Biochemist: The target is a sigma factor-like helix-turn-helix DNA-binding protein from Candidatus Binatus sp.: MKRQLNARKSTLPDVNHREDEARQLLAALPSQEQRIVRMRFGIDSEDYAVKEVARVLGISEAEVRTVEDKFLGRFRQTGPT

The starting minibinder has 79 residues: MPALSEENERILEEMARTLAENPGAESEEERRRILEELQKVARSFGAAEFWIFVKFFEIYSRSKEGREEFLERLAKLAQ

Structure prediction before any mutation:
């Protein structure tokens, strides 16, 4: 039943439709940061742990977390203003 | 940007419960504080940002270290 947390869709709200919107928001990032976020969130791929992303991309785990935090901060006040 | 939906509020409540799963007895005050921070941050998000925020939580919450990291980031974002 619970086989693969990495491969399974979130048990939270339906993400299919909103994933397309997330891709548009990702386009605002430099390409390296986009790769980090895509791998972490499983957008167009499987999701990867921080250590796996760091290993694959040759960067530190701290840099992965920094990019994720920057991504969240980027959307914080990006509303209709 | 619309206010948080009933479903999104429920999701934030679940997140707060998970994040407040600390040593010893679970503190309702800690859970409520975390929920307030989550709500404060999530109110600034549109629907796509909310989904991404929840995705961050889901990924980070897989480990104890990840949950601690998320809480640290959450506190900074909620300032």
């Amino acid at each position: 039943m619970k086989r693969q947390l990495n491969a399974r869709k979130s048990t939270l709200p339906d993400v299919n439709h909103r994933e397309d919107e997330a891709r548009q928001l990702l386009a605002a990032l430099p390409s390296q940061e986009q790769r980090i976020v895509r791998m972490r969130f499983g957008i167009d791929s499987e999701d990867y742990a921080v250590k796996e992303v760091a290993r694959v991309l040759g960067i530190s785990e701290a840099e992965v977390r920094t990019v994720e935090d920057k991504f969240l901060g980027r959307f914080r006040q990006t509303g209709p203003t | 940007m619309p206010a948080l939906s009933e479903e999104n509020e429920r999701i934030l409540e679940e997140m707060a419960r998970t994040l407040a799963e600390n040593p010893g007895a679970e503190s309702e005050e800690e859970r409520r504080r975390i929920l307030e921070e989550l709500q404060k941050v999530a109110r600034s998000f549109g629907a796509a940002e909310f989904w991404i925020f929840v995705k961050f939580f889901e990924i980070y919450s897989r480990s104890k270290e990840g949950r601690e990291e998320f809480l640290e980031r959450l506190a900074k974002l909620a300032q």

Where is the site?

Structural biologist: It includes the target's hydrophobic A22, L25, F41, F71, L72 and F75, alongside charged residues such as R18, R40, D47, E68, D69 and R74. All structures and binding effects here come from a prediction model, not from experiments.

Biochemist: What do the binder edits E58K and R62K do?

Structural biologist: The starting design has no reliable placement, so its contacts are unknown. Predicted affinity is higher, and this variant becomes the reference, the best design so far, on which further edits are made. Binder K62 forms a salt bridge with target D47, perhaps anchoring helix 3, while K58 finds no steady partner.

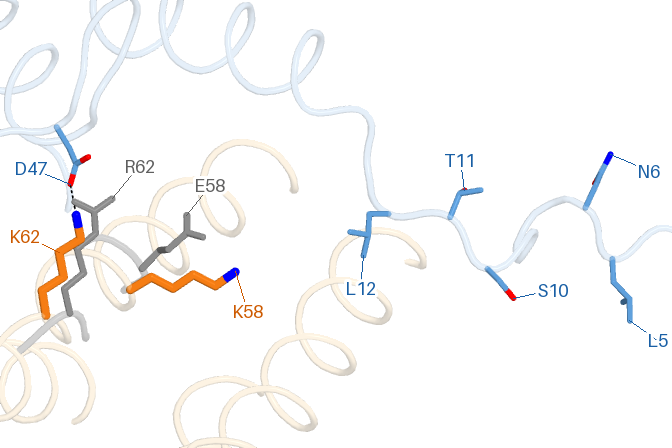
R62K and E58K with target D47 and L12, showing old side chains in gray, new in orange and target residues in blue. Here and below, any dashes link polar atoms that lie close in one sampled model; some don't hold up in repeat predictions, and the text doesn't count them.

Biochemist: And F45W, F53V, K55V and E69W?

Structural biologist: The old residues touch target F75 and R76, L72, F41, and R65, respectively. The variant is a poorer predicted binder. It cannot be placed reliably, possibly because hydrophobic packing and the salt bridge to R65 are lost.

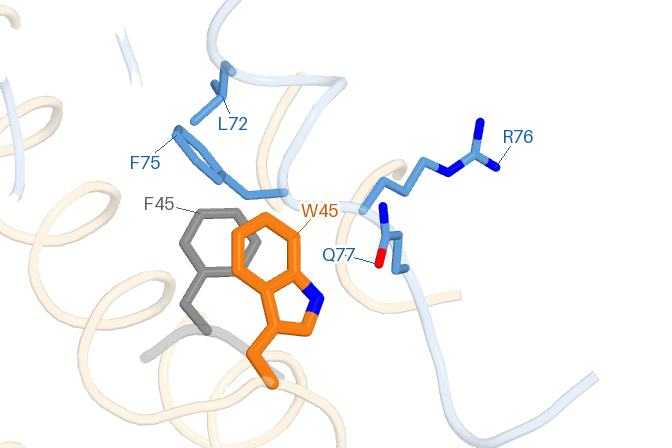
F45W with target F75 and R76.

Biochemist: What about W51Y, F56Y, Y60Q and L77W?

Structural biologist: Binder W51 touches target R18 and F41, F56 the patch around F71, Y60 touches E68, and L77 touches R76. The calculation favors this variant, making it the reference. The binder shifts, setting Y51 against target E19 and A22, and W77 across L72, F75 and R76. That broad aromatic cover may help, though no edit is isolated.

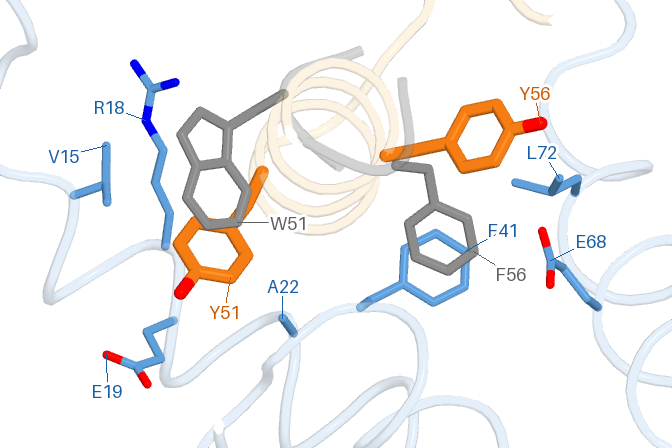
F56Y and W51Y with target E19, A22, F41 and L72.

Biochemist: How do E7D, K40L and Y56K fare?

Structural biologist: Binder E7 pairs with target R18, K40 grazes Q77, and Y56 rests on F41 and L72. Predicted affinity is much lower. The shorter D7 loses its salt bridge. K56 gains one with target E68, but probably pays for placing charge against hydrophobic residues.

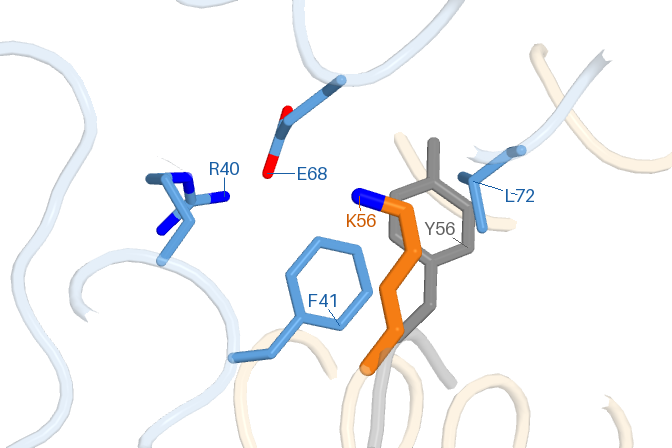
Y56K with target R40, F41, E68 and L72.

Biochemist: And E7Y, E49I and R73K?

Structural biologist: Binder E7 and R73 form salt bridges with target R18 and D69, while E49 touches F75. The calculation strongly disfavors the variant. No dependable pose emerges, perhaps because both charge pairs are disturbed.

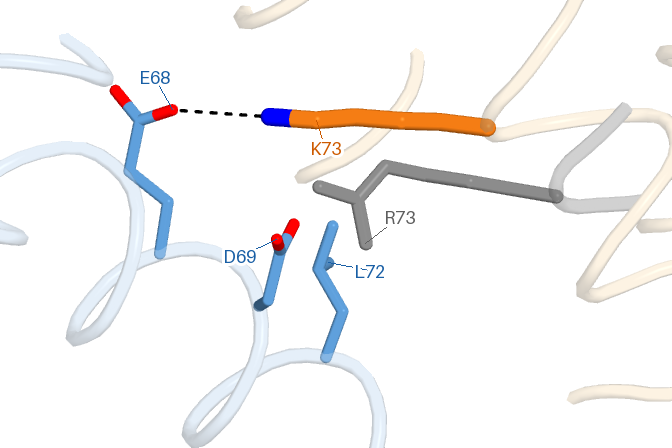
R73K with target E68, D69 and L72.

Biochemist: What about V41I, I52L and I59T?

Structural biologist: Binder V41 grazes target F75, I52 sits among A22, F41, F71 and F75, and I59 touches F41 and D47. This is a better predicted binder and the new reference. L52 keeps most of that packing, while T59 hydrogen-bonds to target D47 and the R40 backbone. A hydroxyl plausibly suits this polar edge.

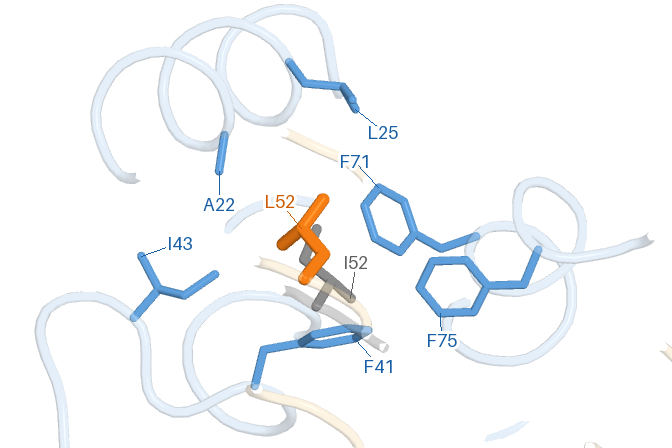
I52L with target A22, F41, F71 and F75.

Biochemist: And I11L, I41V, T59S and W77F?

Structural biologist: Binder I11 has no steady partner, I41 grazes target F75 and Q77, T59 bonds to R40 and D47, and W77 covers L72, F75 and R76. Predicted affinity is lower. In a shifted pose, S59 keeps both hydrogen bonds but packs less, and F77 misses target F75, suggesting that the lost bulk matters.

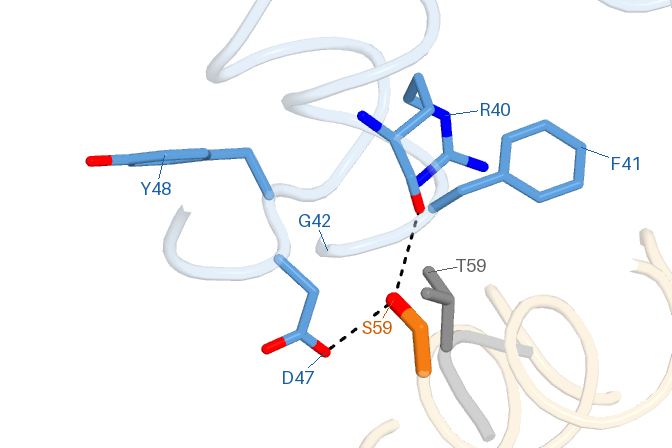
T59S with target R40 and D47.

Biochemist: What happens with E7S, I41M, A48Y and Y56E?

Structural biologist: Binder E7 pairs with target R18, I41 grazes F75, A48 lies against E21 and A22, and Y56 hydrogen-bonds to E68. The result is a far poorer predicted binder, with no clear placement. Tyrosine may crowd position 48, and glutamate may repel target E68.

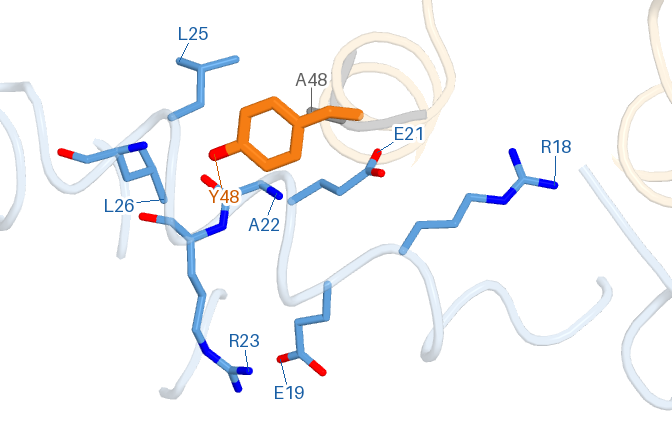
A48Y, laid onto the earlier design's pose, with target E21 and A22.

Biochemist: And I11V, F45L, L52F and K58L?

Structural biologist: Binder I11 lacks steady contacts, F45 touches target F75, L52 meets A22, F41 and F71, and K58 brushes D47. Predicted affinity is far lower. F52 reaches more residues, including target L25 and L26, but the binder shifts and loses contacts elsewhere. The ring may be too bulky.

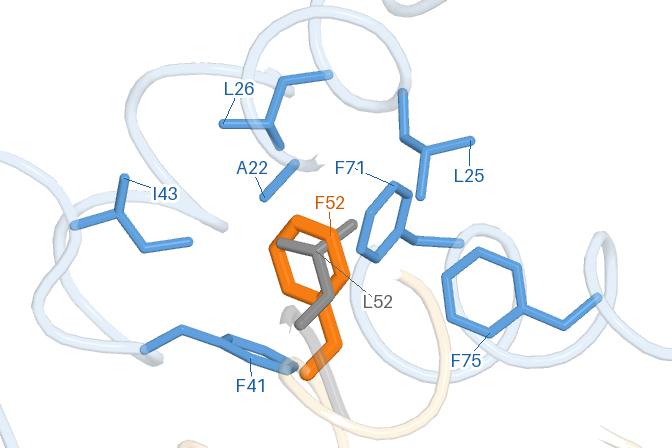
L52F with target L25, L26, F41 and F71.

Biochemist: What about E14T and F45Y?

Structural biologist: Binder E14 has no steady partner, and F45 rests on target F75. The pair is strongly disfavored by the calculation. T14 reaches target P13 and Y45 adds R76, but the pose moves and binder W77 leaves F75, which may outweigh those gains.

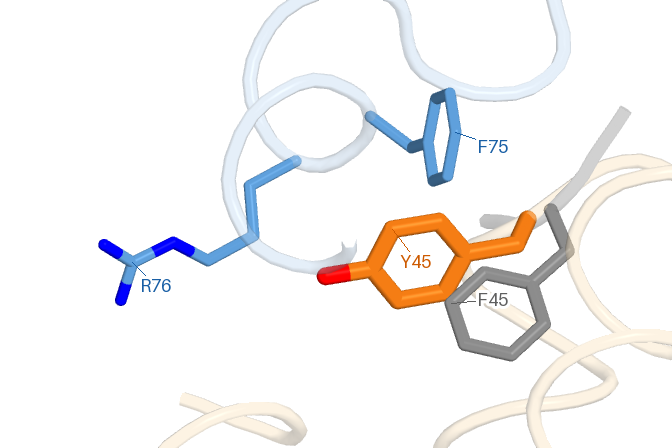
F45Y with target F75 and R76, the old binder laid onto the new pose.

Biochemist: And A48G, F53E and A78G?

Structural biologist: Binder A48 touches target E21 and A22, F53 meets F75, and A78 brushes Q77. This makes a much poorer predicted binder. The pose shifts, and both E53 and W77 miss target F75. Lost hydrophobic cover probably hurts, and glycines may loosen the helices.

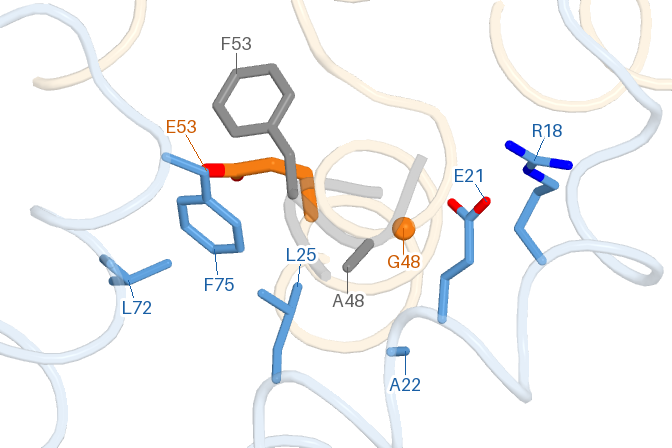
A48G and F53E with target E21, L72 and F75.

Biochemist: How about F50M, L52S and K62L?

Structural biologist: Binder F50 grazes target R18, L52 nestles against F41 and F71, and K62 pairs with D47. Predicted affinity is much lower, and the placement is uncertain. Removing both a central hydrophobic side chain and a salt bridge is the likely cause.

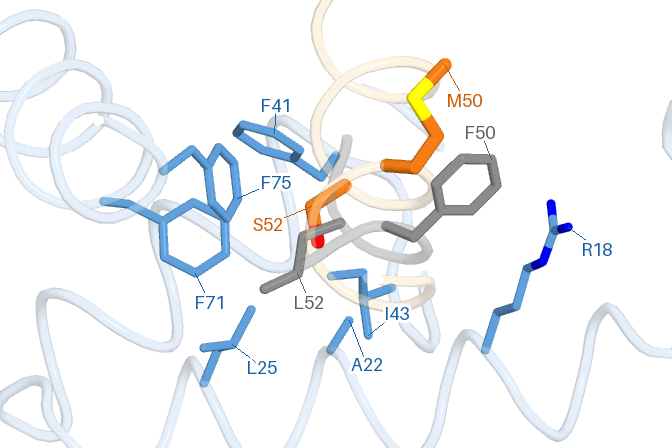
L52S and F50M with target R18, F41 and F71.

Biochemist: And K40D, I41R and F45N?

Structural biologist: Binder K40 touches target Q77, F45 touches F75, and I41 brushes both. The calculation strongly disfavors these edits. D40 loses contact, while R41 and N45 only skim target F75, whose ring presumably prefers nonpolar neighbors.

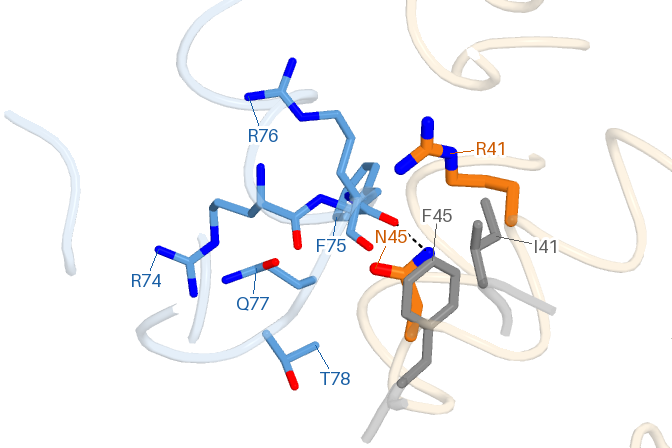
F45N and I41R with target F75 and Q77.

Biochemist: What do I11L and A48R do?

Structural biologist: Binder I11 has no steady contact, and A48 fits against target E21 and A22. The variant is a poorer predicted binder. R48 keeps only E21, and binder Y51 comes off target E19 and A22 as the pose shifts, suggesting too little room for arginine.

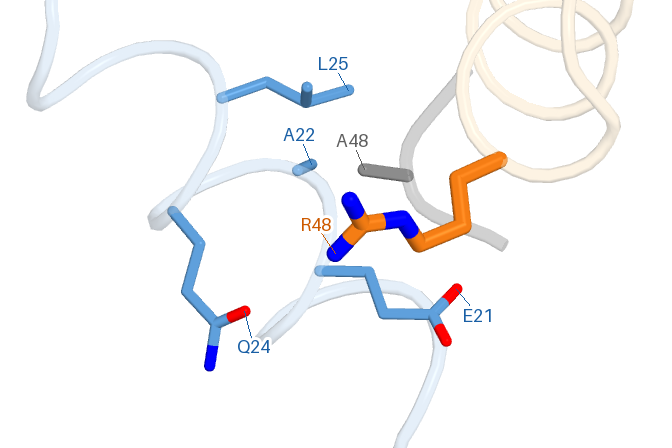
A48R with target E21 and A22.

Biochemist: And F45L with F50N?

Structural biologist: Binder F45 lies on target F75, and F50 brushes R18. Predicted affinity is lower. Both contacts persist, so they explain little. Farther away, binder T59 trades its hydrogen bonds to target R40 and D47 for one to the F41 backbone, which may contribute.

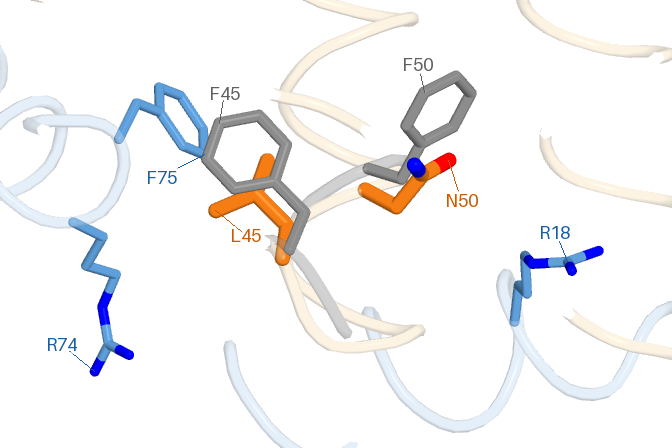
F45L and F50N with target R18 and F75.

Biochemist: What about R10L, E14R, F50L and A78L?

Structural biologist: Binder R10 and E14 lack steady partners, while F50 and A78 graze target R18 and Q77. This is a far poorer predicted binder. R14 gains a salt bridge with target D14, but L50 and L78 lose contact, and packing losses at target A22 and F75 may cost more.

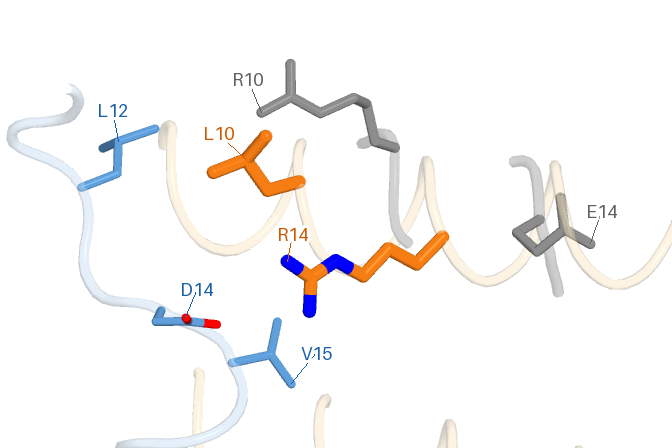
E14R and R10L with target D14, the old binder laid onto the new pose.

Biochemist: And L52K with R73A?

Structural biologist: Binder L52 contacts target A22, F41 and F71, while R73 pairs with D69 and touches L72. The variant is strongly disfavored by the calculation and has no trustworthy pose. It probably puts charge in a hydrophobic hollow while sacrificing a salt bridge.

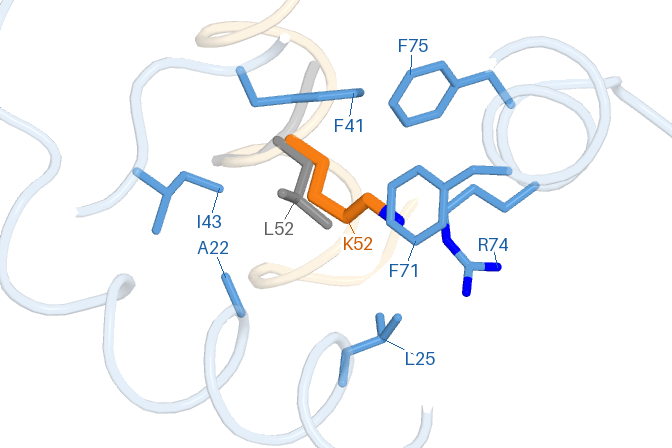
L52K, laid onto the earlier design's pose, with target F41 and F71.

Biochemist: How do I11V, A47P and E49D fare?

Structural biologist: Binder I11 has no steady partner, A47 touches target R18, and E49 skims L25 and F75. Predicted affinity is higher, so this becomes the reference. V11 remains unpartnered, P47 keeps target R18, and D49 forms a salt bridge with R74. That pairing may help, as may proline at the start of helix 3.

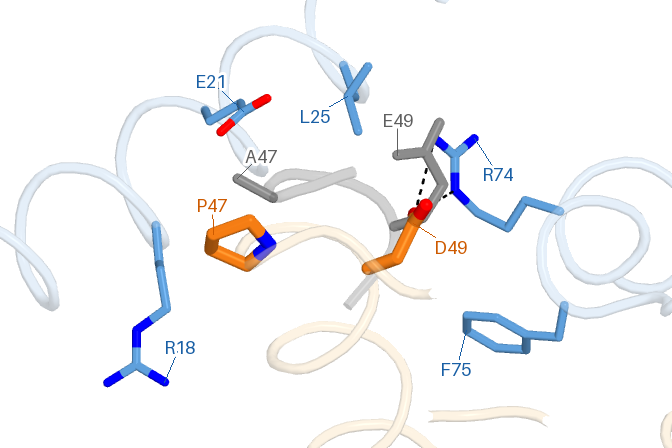
E49D and A47P with target R18 and R74.

Biochemist: Which design is best overall?

Structural biologist: That one, a far better predicted binder than the start, with a confidently modelled interface. It carries I11V, V41I, A47P, E49D, W51Y, I52L, F56Y, E58K, I59T, Y60Q, R62K and L77W: MPALSEENERVLEEMARTLAENPGAESEEERRRILEELQKIARSFGPADFYLFVKYFKTQSKSKEGREEFLERLAKWAQ

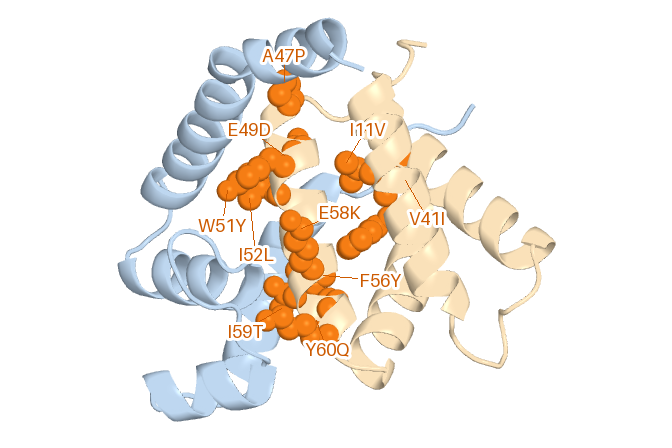
The final complex, with the target pale blue, the binder pale orange and side chains that differ from the start as orange spheres.

Biochemist: What does this target want from a binder?

Structural biologist: The edits come in groups, so individual preferences are inferred. The predictions favor a hydrophobic center: leucine at binder position 52 against target F41 and F71, tyrosine at 56 against F41, E68 and L72, and aromatic F45, F53 and W77 around target F75. A small alanine at 48 and tyrosine at 51 fit the target helix bearing E19, E21 and A22.

Around that center they favor matched polar partners: binder D49 for target R74, T59 for the R40 backbone, K62 for D47, and R73 for E68 and D69. They disfavor variants with charge at binder positions 52, 53 or 56, extra bulk at 48 or 52, glycine at 48, or replacements for F45 or E7. Added peripheral contacts do not appear to compensate for disturbing the central packing.